The target is a replicative DNA helicase from Bacillaceae, an enzyme that unwinds DNA for copying. The sequence used here may cover just one domain.

Target sequence: MNLAEKSFLGSLIKADYLLKDTVIQPEQLESTRHQKLMRRMVELKRAGKNIDLISLTTLPDLESFGGMSYLAELLSYADLEKFDGTEKLILELWKEREKRNILTRAAMNDWEIVKVIAELDKTNQSKNEAV

The site is mostly helical. Leu19, Pro26 and Val42 offer nonpolar surface, as does Val131 in the terminal loop, and around them lie the charged Lys20, Glu27, Arg39, Glu43, Lys45 and Arg46.

The binder is an antibody Fv, starting from these sequences: VH: QVQLVQSGAEVKKPGASVKVSCKAFGYTRISYYIHWVRQAPGQGLEWVGWIYPYSGNTNYAQKFQGRVTMTRDTSISTAYMELSRLRSDDTAVYYCARGPLIHDHLDIWGQGTMVTVSS VL: DIQMTQSPSSVSASVGDRVTIACRASESISNELNWYQQRPGKAPQLLIYAASTLQSGVPSRFSGSGSGTDFTLTINSLQPEDFATYYCQQEYKSPLTFGGGTKLEIK

Backbone model:
């Protein structure tokens, strides 16, 4: 489960041009640590900086991502050849989580079955746009 | 369906300030930037700046630096743009628009807020 | 700042015509050029990003081309709903800048 996210983030560190191409939004990652790290990658790119071990180790909150050793671990999972497949897997896992969240909210709020079906269909048919 | 809904039209005197709101509907988990773009009557589009609601970080066009403040309230999915020391040439429709995280194409726009500055 | 120059400033055309609108950047912006349509009294709408990529839901009669400094928006087989003002916008450098617009009017 987290292996797909490690491969995804590792690939972004290895080849930072992929950040402009990716269709995965930070909130679609399951790990809160991974979401925060991806948002920091976005901030670095916005500032005109490369995403690599050097730039990431200068972040003031580096230890909240697991430090340099975790960044090196992520990089060890990089797989540029499988990047598209990794994105598809992350998106499918996110859709599964969103469907469970929909069912939980539906139960808590006593939604009519028609509304439940409509919300599940929206999640199933979601398409992402470039980041 | 993502939608941006802006506050209503404002009429101000020179020297006053205006604060325009931009509320997002129809999404709970998408990371994006909120840009502000203005259009004077009969004129083209002029970028004012952006805010990243997650962090509160901002970037303003230098023309507006010192007069514009962009803020957000994440609890109600709302971004704000405040423009101070208003002049007559600030009369324009002010739009908020959504952009992706590392690109600046603006794919969803609010309906616009007319701000009129008259002496 | 990067100046964006559109030409023509206005064009008159008939339904079914092919229309071409040009946009020139004051320096190379790679493919980081977007096109918007603005109907009277409405907010702009994104048509094309990255010079040539159609936004979701935009009819295939719209196309974009170019890189570097010279860019083109083409509308094949003009429809009544296409009468609007068109803007190019660069995202290569802050501040984001727009072209002056091209008003497309019905003949």
């Amino acid at each position: 489960m987290n292996l797909a996210e490690k491969s995804f983030l590792g690939s972004l560190i290895k080849a930072d041009y992929l950040l402009k191409d990716t269709v995965i939004q930070p909130e679609q990652l399951e790990s809160t640590r991974h979401q925060k790290l991806m948002r920091r990658m976005v901030e670095l790119k916005r500032a005109g900086k490369n995403i690599d071990l050097i730039s990431l180790t200068t972040l003031p909150d580096l230890e909240s991502f697991g430090g340099m050793s975790y960044l090196a671990e992520l990089l060890s999972y990089a797989d540029l050849e499988k990047f598209d497949g990794t994105e598809k897997l992350i998106l499918e896992l996110w859709k599964e989580r969103e469907k469970r969240n929909i069912l939980t909210r539906a139960a808590m709020n006593d939604w009519e079955i028609v509304k439940v079906i409509a919300e599940l269909d929206k999640t199933n048919q979601s398409k992402n746009e470039a980041v | 369906q993502v939608q941006l809904v802006q506050s209503g039209a404002e009429v101000k005197k020179p020297g006053a300030s205006v604060k325009v709101s931009c509320k997002a509907f129809g999404y709970t988990r998408i990371s994006y930037y909120i840009h502000w773009v203005r259009q004077a009557p009969g004129q083209g589009l002029e970028w004012v700046g952006w805010i990243y609601p997650y962090s509160g970080n901002t970037n303003y066009a230098q023309k507006f630096q010192g007069r514009v403040t962009m803020t957000r309230d994440t609890s109600i999915s709302t971004a704000y743009m405040e423009l101070s020391r208003l002049r007559s040439d600030d009369t324009a429709v002010y739009y908020c628009a959504r952009g992706p995280l590392i690109h600046d194409h603006l794919d969803i726009w609010g309906q616009g807020t007319m701000v009129t500055v008259s002496s | 700042d990067i100046q964006m120059t559109q030409s023509p400033s206005s064009v008159s055309a008939s339904v079914g015509d092919r229309v071409t609108i040009a946009c020139r950047a004051s320096e190379s912006i790679s493919n980081e050029l977007n096109w918007y349509q603005q109907r009277p009294g409405k907010a702009p709408q994104l048509l094309i990003y990255a010079a040539s990529t159609l936004q979701s839901g935009v009819p295939s009669r719209f196309s974009g081309s170019g890189s570097g400094t010279d860019f083109t928006l083409t509308i094949n087989s003009l429809q009544p709903e296409d009468f609007a003002t068109y803007y190019c916008q660069q995202e290569y450098k802050s501040p984001l800048t727009f072209g002056g617009g091209t008003k497309l009017e019905i003949k």

Binder residues carry the prefix HC (heavy chain) or LC (light chain) and are numbered sequentially along each chain, while unprefixed residues belong to the target. All structures and binding effects here are computed, and only experiments could confirm them.

In the starting design, CDR-H1 lies against Pro26 and Glu27, CDR-H2 meets Arg39, and CDR-H3 covers the nonpolar surface. Salt bridges join HC Asp104 to Arg46 and LC Glu32 to Lys20. Each round makes a mutation in the best design so far and is judged against that design.

Round 1 puts asparagine in place of HC Ser31, and predicted affinity is lower. This CDR-H1 serine rests against Pro26 and hydrogen-bonds to Glu27 through both backbone and side chain. The variant has no reliable bound model, so a poorer fit of the larger amide is only a guess. Serine stays.

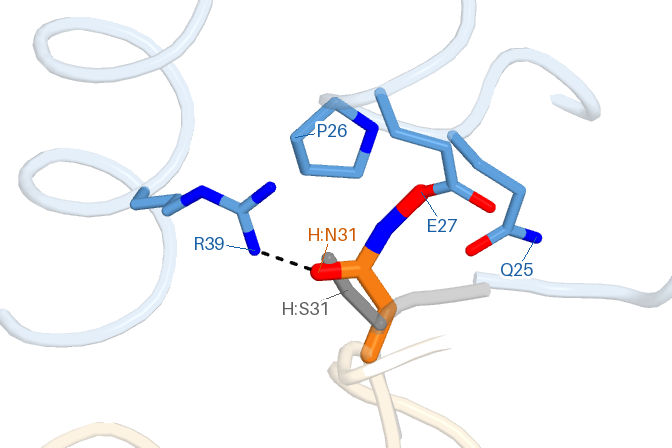
Asparagine (orange) in place of HC Ser31 (gray), with target residues Gln25, Pro26, Glu27 and Arg39 in blue. Throughout, dashed lines are the polar contacts of just the one model drawn; the text follows the consensus of the predictions, so the two can differ.

Round 2 tries aspartate in place of HC Ser31, and predicted affinity is much higher. Aspartate keeps the packing on Pro26, hydrogen-bonds to the Glu27 backbone and adds a salt bridge to Arg39. HC Ser55 also gains a hydrogen bond to Glu43. Since asparagine is nearly the same size, charge is the likely difference: pairing with Arg39 appears to outweigh repulsion from nearby Glu27. The mutation is carried forward.

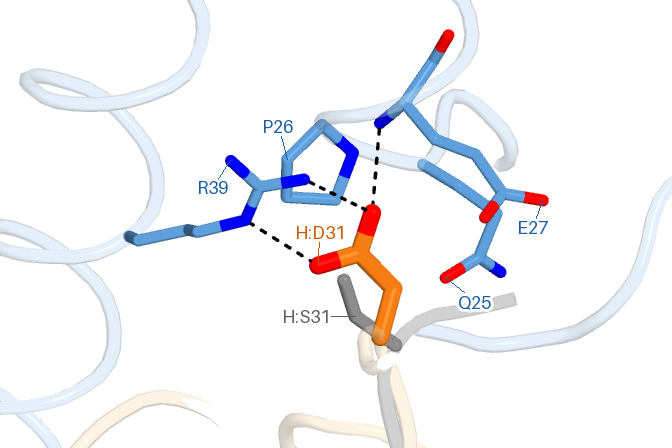
Aspartate in place of HC Ser31, with target Gln25, Pro26, Glu27 and Arg39.

In round 3, glycine in place of HC Tyr54 is predicted to be strongly deleterious. The tyrosine, in CDR-H2, lies against Arg39, and aromatic rings make good partners for arginine's long, flat-ended side chain. The variant cannot be placed with confidence, but losing that surface and loosening the loop are both plausible costs.

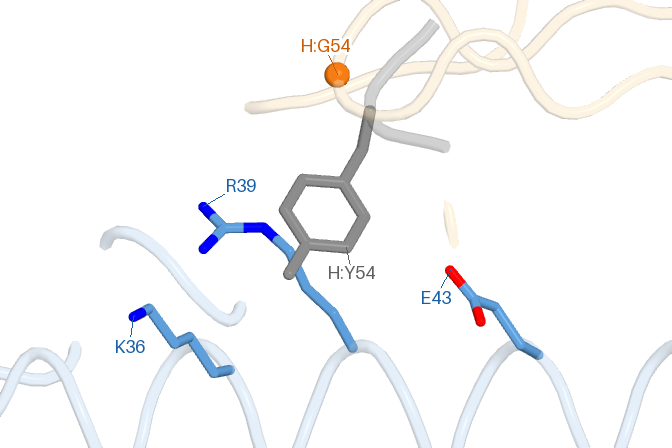
Glycine in place of HC Tyr54, near target Lys36, Arg39 and Glu43.

Round 4 introduces arginine in place of HC Tyr33, with a strongly negative predicted effect. This CDR-H1 ring packs against Val42 and Arg46. No dependable pose emerges for the variant, though a positive charge so close to Arg46 would probably be repelled. Tyrosine is retained.

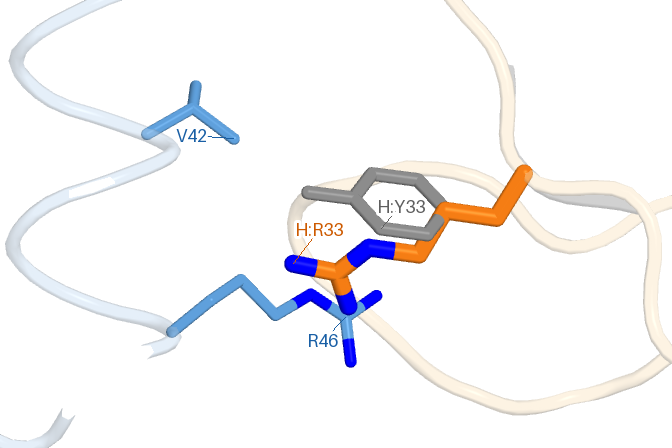
Arginine in place of HC Tyr33, overlaid on the earlier design's pose beside target Val42 and Arg46.

With tyrosine in place of HC Asp31 in round 5, predicted affinity is much lower. A neutral ring cannot reproduce the salt bridge to Arg39, and it may be too bulky beside Pro26 and Glu27. Both reasons are inferences, as the variant's binding geometry is uncertain.

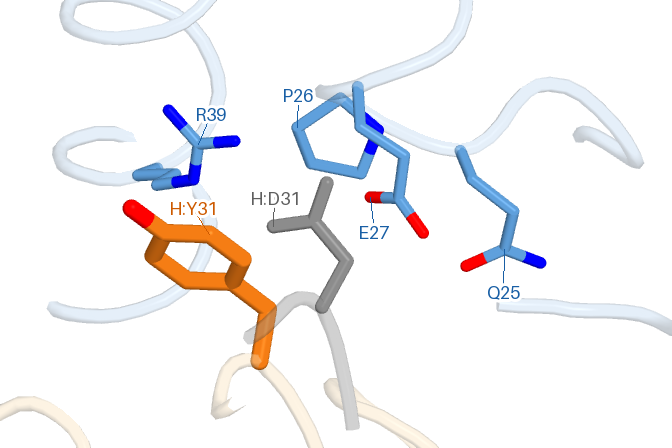
Tyrosine in place of HC Asp31, with target Gln25, Pro26, Glu27 and Arg39.

Round 6 puts proline in place of LC Ser94, which is predicted to be beneficial. Neither residue at this CDR-L3 position touches the target consistently, so contacts do not explain the gain. Proline restricts the backbone and might steady the loop. It joins HC Asp31 in the best design so far.

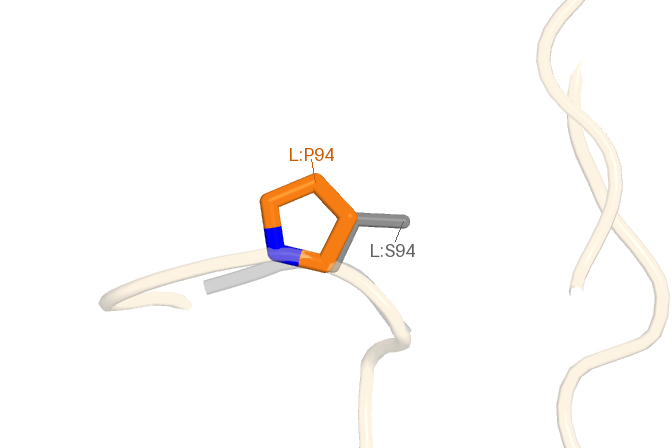
Proline in place of LC Ser94, with no target residue near enough to be drawn.

Round 7 tests arginine in place of HC Ile102, and the predicted effect is strongly negative. The CDR-H3 isoleucine nestles among Leu19, Lys20, Val42, Lys45 and Val131. Arginine instead hydrogen-bonds to the backbone of Leu19, Thr22 and Ile24, packing only on Leu19 and Thr22. HC Leu101 also loses Val131, and HC Arg29 loses its salt bridge to Glu98. The new polar bonds apparently cannot repay the lost hydrophobic packing, and the mutation is dropped.

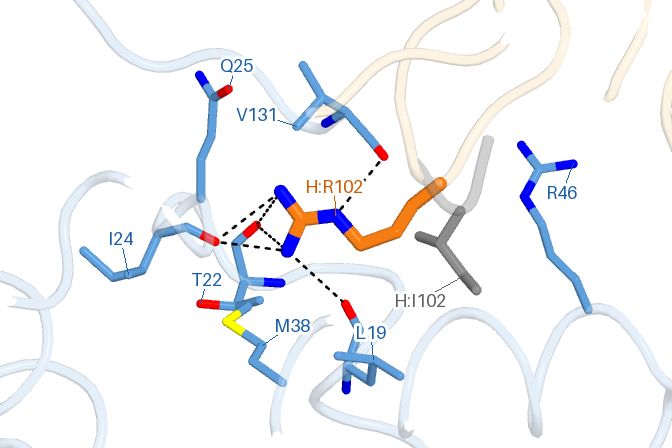
Arginine in place of HC Ile102, with target residues including Leu19, Thr22, Ile24 and Val131.

In round 8, threonine in place of HC Ser55 gives lower predicted affinity. Both residues hydrogen-bond to Glu43 from CDR-H2, and in the variant the threonine and HC Asn57 also pack against it. However, the backbone of HC Pro100 loses its hydrogen bond to Arg46. The extra methyl may shift the binder enough that a local gain costs more elsewhere. Serine remains.

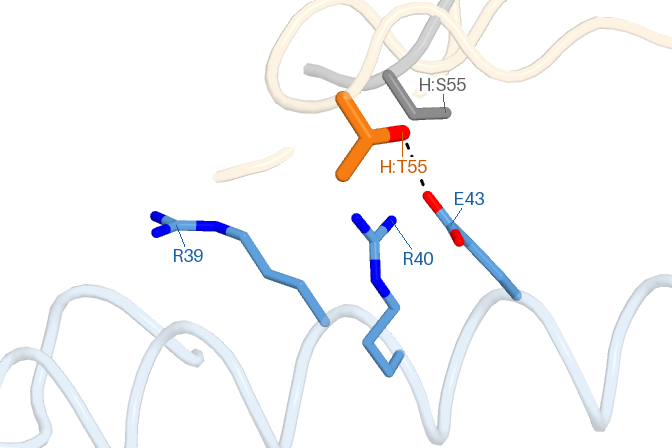
Threonine in place of HC Ser55, near target Arg39, Arg40 and Glu43.

Glutamine in place of HC Asp31, in round 9, is predicted to be strongly deleterious. Aspartate touches Pro26 and pairs with Arg39, whereas glutamine is longer and uncharged. Its contacts cannot be assigned reliably, but the outcome fits a preference for a compact acid.

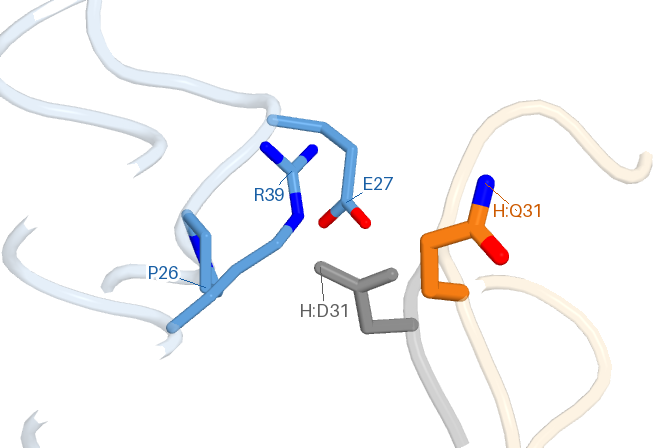
Glutamine in place of HC Asp31, with target Pro26, Glu27 and Arg39.

Round 10 puts arginine in place of HC Tyr52, and predicted affinity is much lower. The CDR-H2 tyrosine lies against Arg39 and Glu43. Arginine gives up that packing and brings its own positive charge close to Arg39. The likely repulsion seems to unsettle CDR-H1 too, since HC Arg29 parts from Glu27 and Glu98, and HC Asp31 from Pro26. The ring is kept.

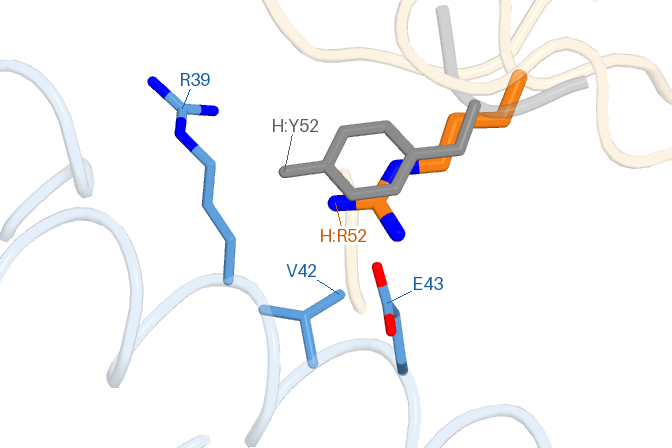
Arginine in place of HC Tyr52, beside target Arg39, Val42 and Glu43.

For round 11, glutamate in place of HC Arg29 has a strongly negative predicted effect. The CDR-H1 arginine rests on Glu27 and forms a salt bridge with Glu98. Reversing its charge would set an acid among acids, a reasonable explanation although no trustworthy pose is available to check it.

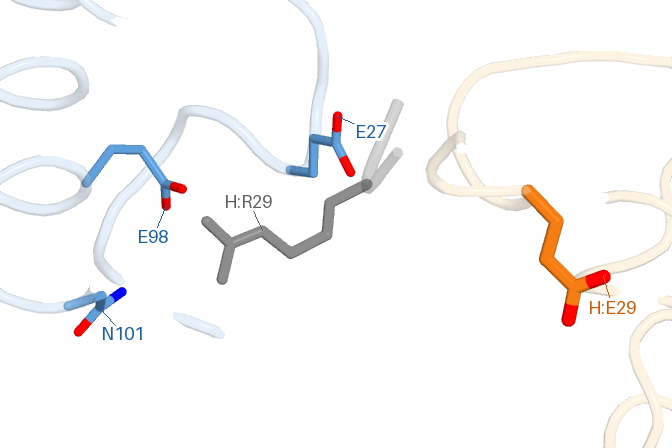
Glutamate in place of HC Arg29, overlaid on the earlier design's pose with target Glu27, Glu98 and Asn101.

Round 12 tries tyrosine in place of HC His103, and predicted affinity is lower. Tyrosine preserves this CDR-H3 residue's hydrogen bond to the Lys20 backbone and its packing on Lys20 and Ala130, and it also lies against Val131. Yet the position's own backbone bonds to Arg46 and Val131 disappear. So do the contacts of HC Trp50 with Arg46, HC Ile102 with Lys45 and HC Arg29 with Glu98. Fitting the larger ring probably displaces the loop, and histidine stays.

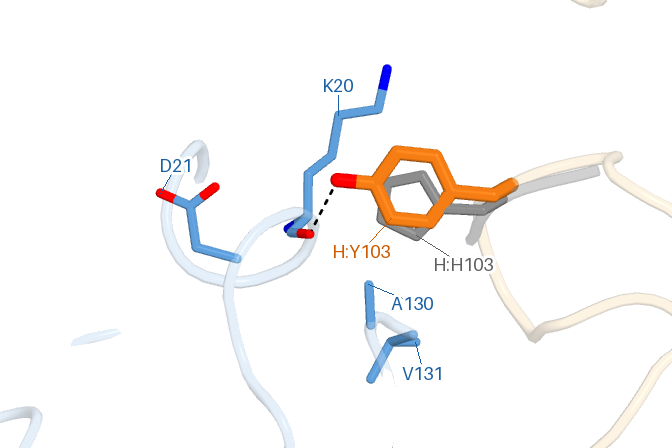
Tyrosine in place of HC His103, with target Lys20, Asp21, Ala130 and Val131.

In round 13, leucine in place of HC Ile102 gives higher predicted affinity. Leucine keeps all of isoleucine's packing partners and the backbone hydrogen bond with Val131, and it also reaches Arg46. Elsewhere, HC Ile30 gains contact with Arg39, while HC Arg29 loses its salt bridge to Glu98, suggesting that this bridge is dispensable. Because the side chains are isomers, the gain probably comes from shape, with the branch one carbon farther from the backbone. Leucine is carried forward.

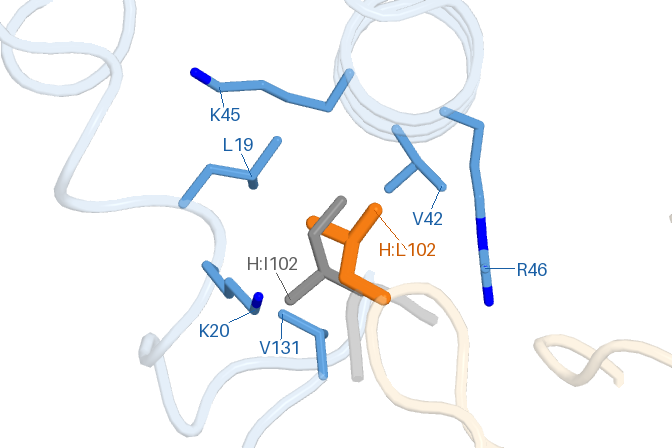
Leucine in place of HC Ile102, among target Leu19, Lys20, Val42, Lys45, Arg46 and Val131.

Round 14 introduces leucine in place of HC His103, which is predicted to be strongly deleterious. In the best design so far, histidine hydrogen-bonds to the backbone of Lys20 and Val131 and packs on both, as well as on Ala130. Leucine is left with only a bond from its backbone to Arg46, and HC Leu102 loses its packing on Arg46. Taken with the tyrosine result, this suggests that the position needs both polarity and modest size.

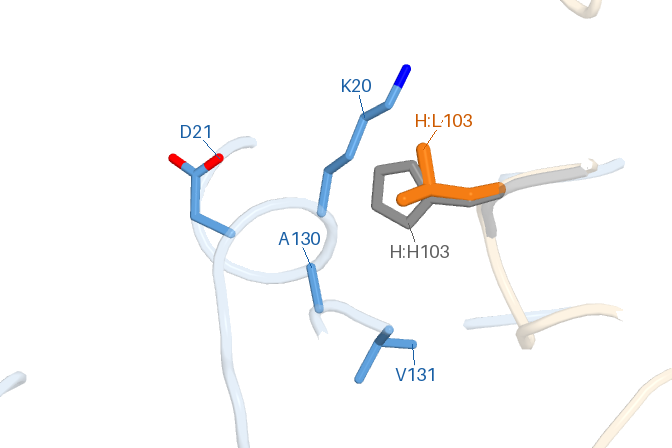
Leucine in place of HC His103, with target Lys20, Asp21, Ala130 and Val131.

Round 15 puts serine in place of HC Asp31, restoring the starting residue, and predicted affinity is much lower. Serine still touches Pro26 and hydrogen-bonds to Glu27 and Arg39, but the salt bridge is gone. HC Ser55 and HC Asn57 also lose their hydrogen bonds to Glu43, and HC Trp50 leaves Arg46. A neutral bond to Arg39 seems a poor substitute for a charge pair, which may help seat CDR-H2 as well. Aspartate stays.

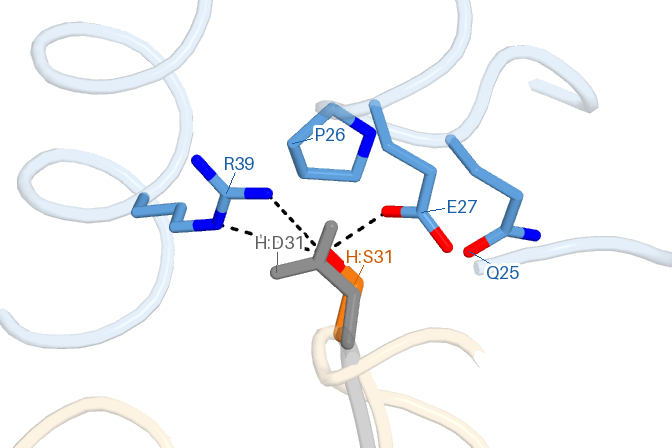
Serine in place of HC Asp31, with target Gln25, Pro26, Glu27 and Arg39.

With valine in place of HC Leu101 in round 16, the predicted effect is strongly negative. This CDR-H3 leucine spans Pro26, Val42 and Val131. Valine keeps Val42, Val131 and the backbone bond to Arg46, but appears too short to reach Pro26. HC Ile30 also loses Arg39, and HC Pro100 its hydrogen bond to Arg46. Leucine is retained.

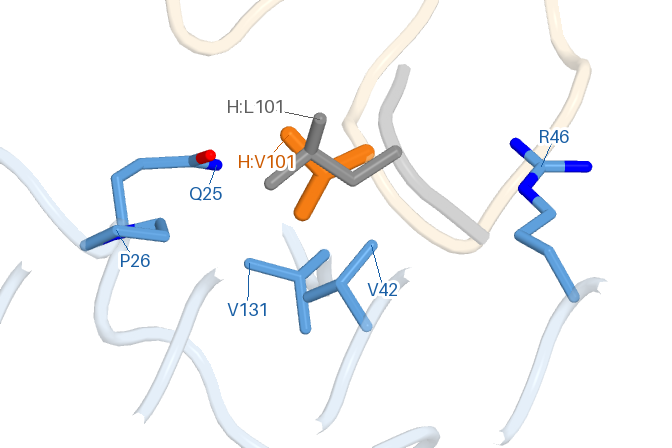
Valine in place of HC Leu101, near target Gln25, Pro26, Val42, Arg46 and Val131.

The best design overall comes from round 13 and combines aspartate in place of HC Ser31, proline in place of LC Ser94 and leucine in place of HC Ile102. Its predicted affinity is much higher than that of the start, and its interface is modelled with confidence.

Final sequences: VH: QVQLVQSGAEVKKPGASVKVSCKAFGYTRIDYYIHWVRQAPGQGLEWVGWIYPYSGNTNYAQKFQGRVTMTRDTSISTAYMELSRLRSDDTAVYYCARGPLLHDHLDIWGQGTMVTVSS VL: DIQMTQSPSSVSASVGDRVTIACRASESISNELNWYQQRPGKAPQLLIYAASTLQSGVPSRFSGSGSGTDFTLTINSLQPEDFATYYCQQEYKPPLTFGGGTKLEIK

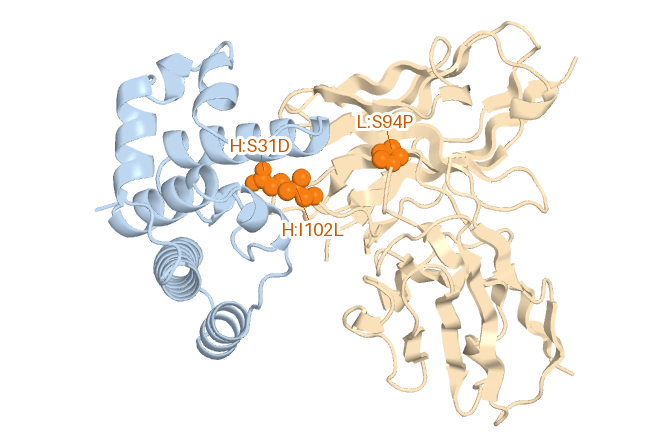
The whole final complex, with the target pale blue, the binder pale orange and the side chains that differ from the start as orange spheres.

Against this target, the predictions favor a closely fitted hydrophobic CDR-H3 surrounded by complementary charges. Leucines at HC 101 and HC 102 cover Leu19, Pro26, Val42 and Val131, while the small polar ring of HC His103 bonds to the target backbone. HC 31 calls for a short acid facing Arg39, and HC 29 for a positive residue, which in the final design pairs with Glu27. Tyrosines at HC 33, HC 52 and HC 54 lie against Arg46, Glu43 and Arg39 respectively, and a small hydroxyl side chain at HC 55 suits Glu43. Proline is preferred to serine at LC 94 despite making no steady contact. The salt bridges from HC Asp104 and LC Glu32 are present in the final design, though no mutation tests them.

The predictions disfavor arginine near Arg39 or Arg46 or within the hydrophobic patch, an acid at HC 29, and neutral residues at HC 31. They also argue against removing the ring at HC 54, shortening HC 101, enlarging HC 55, or making HC 103 bulkier or nonpolar.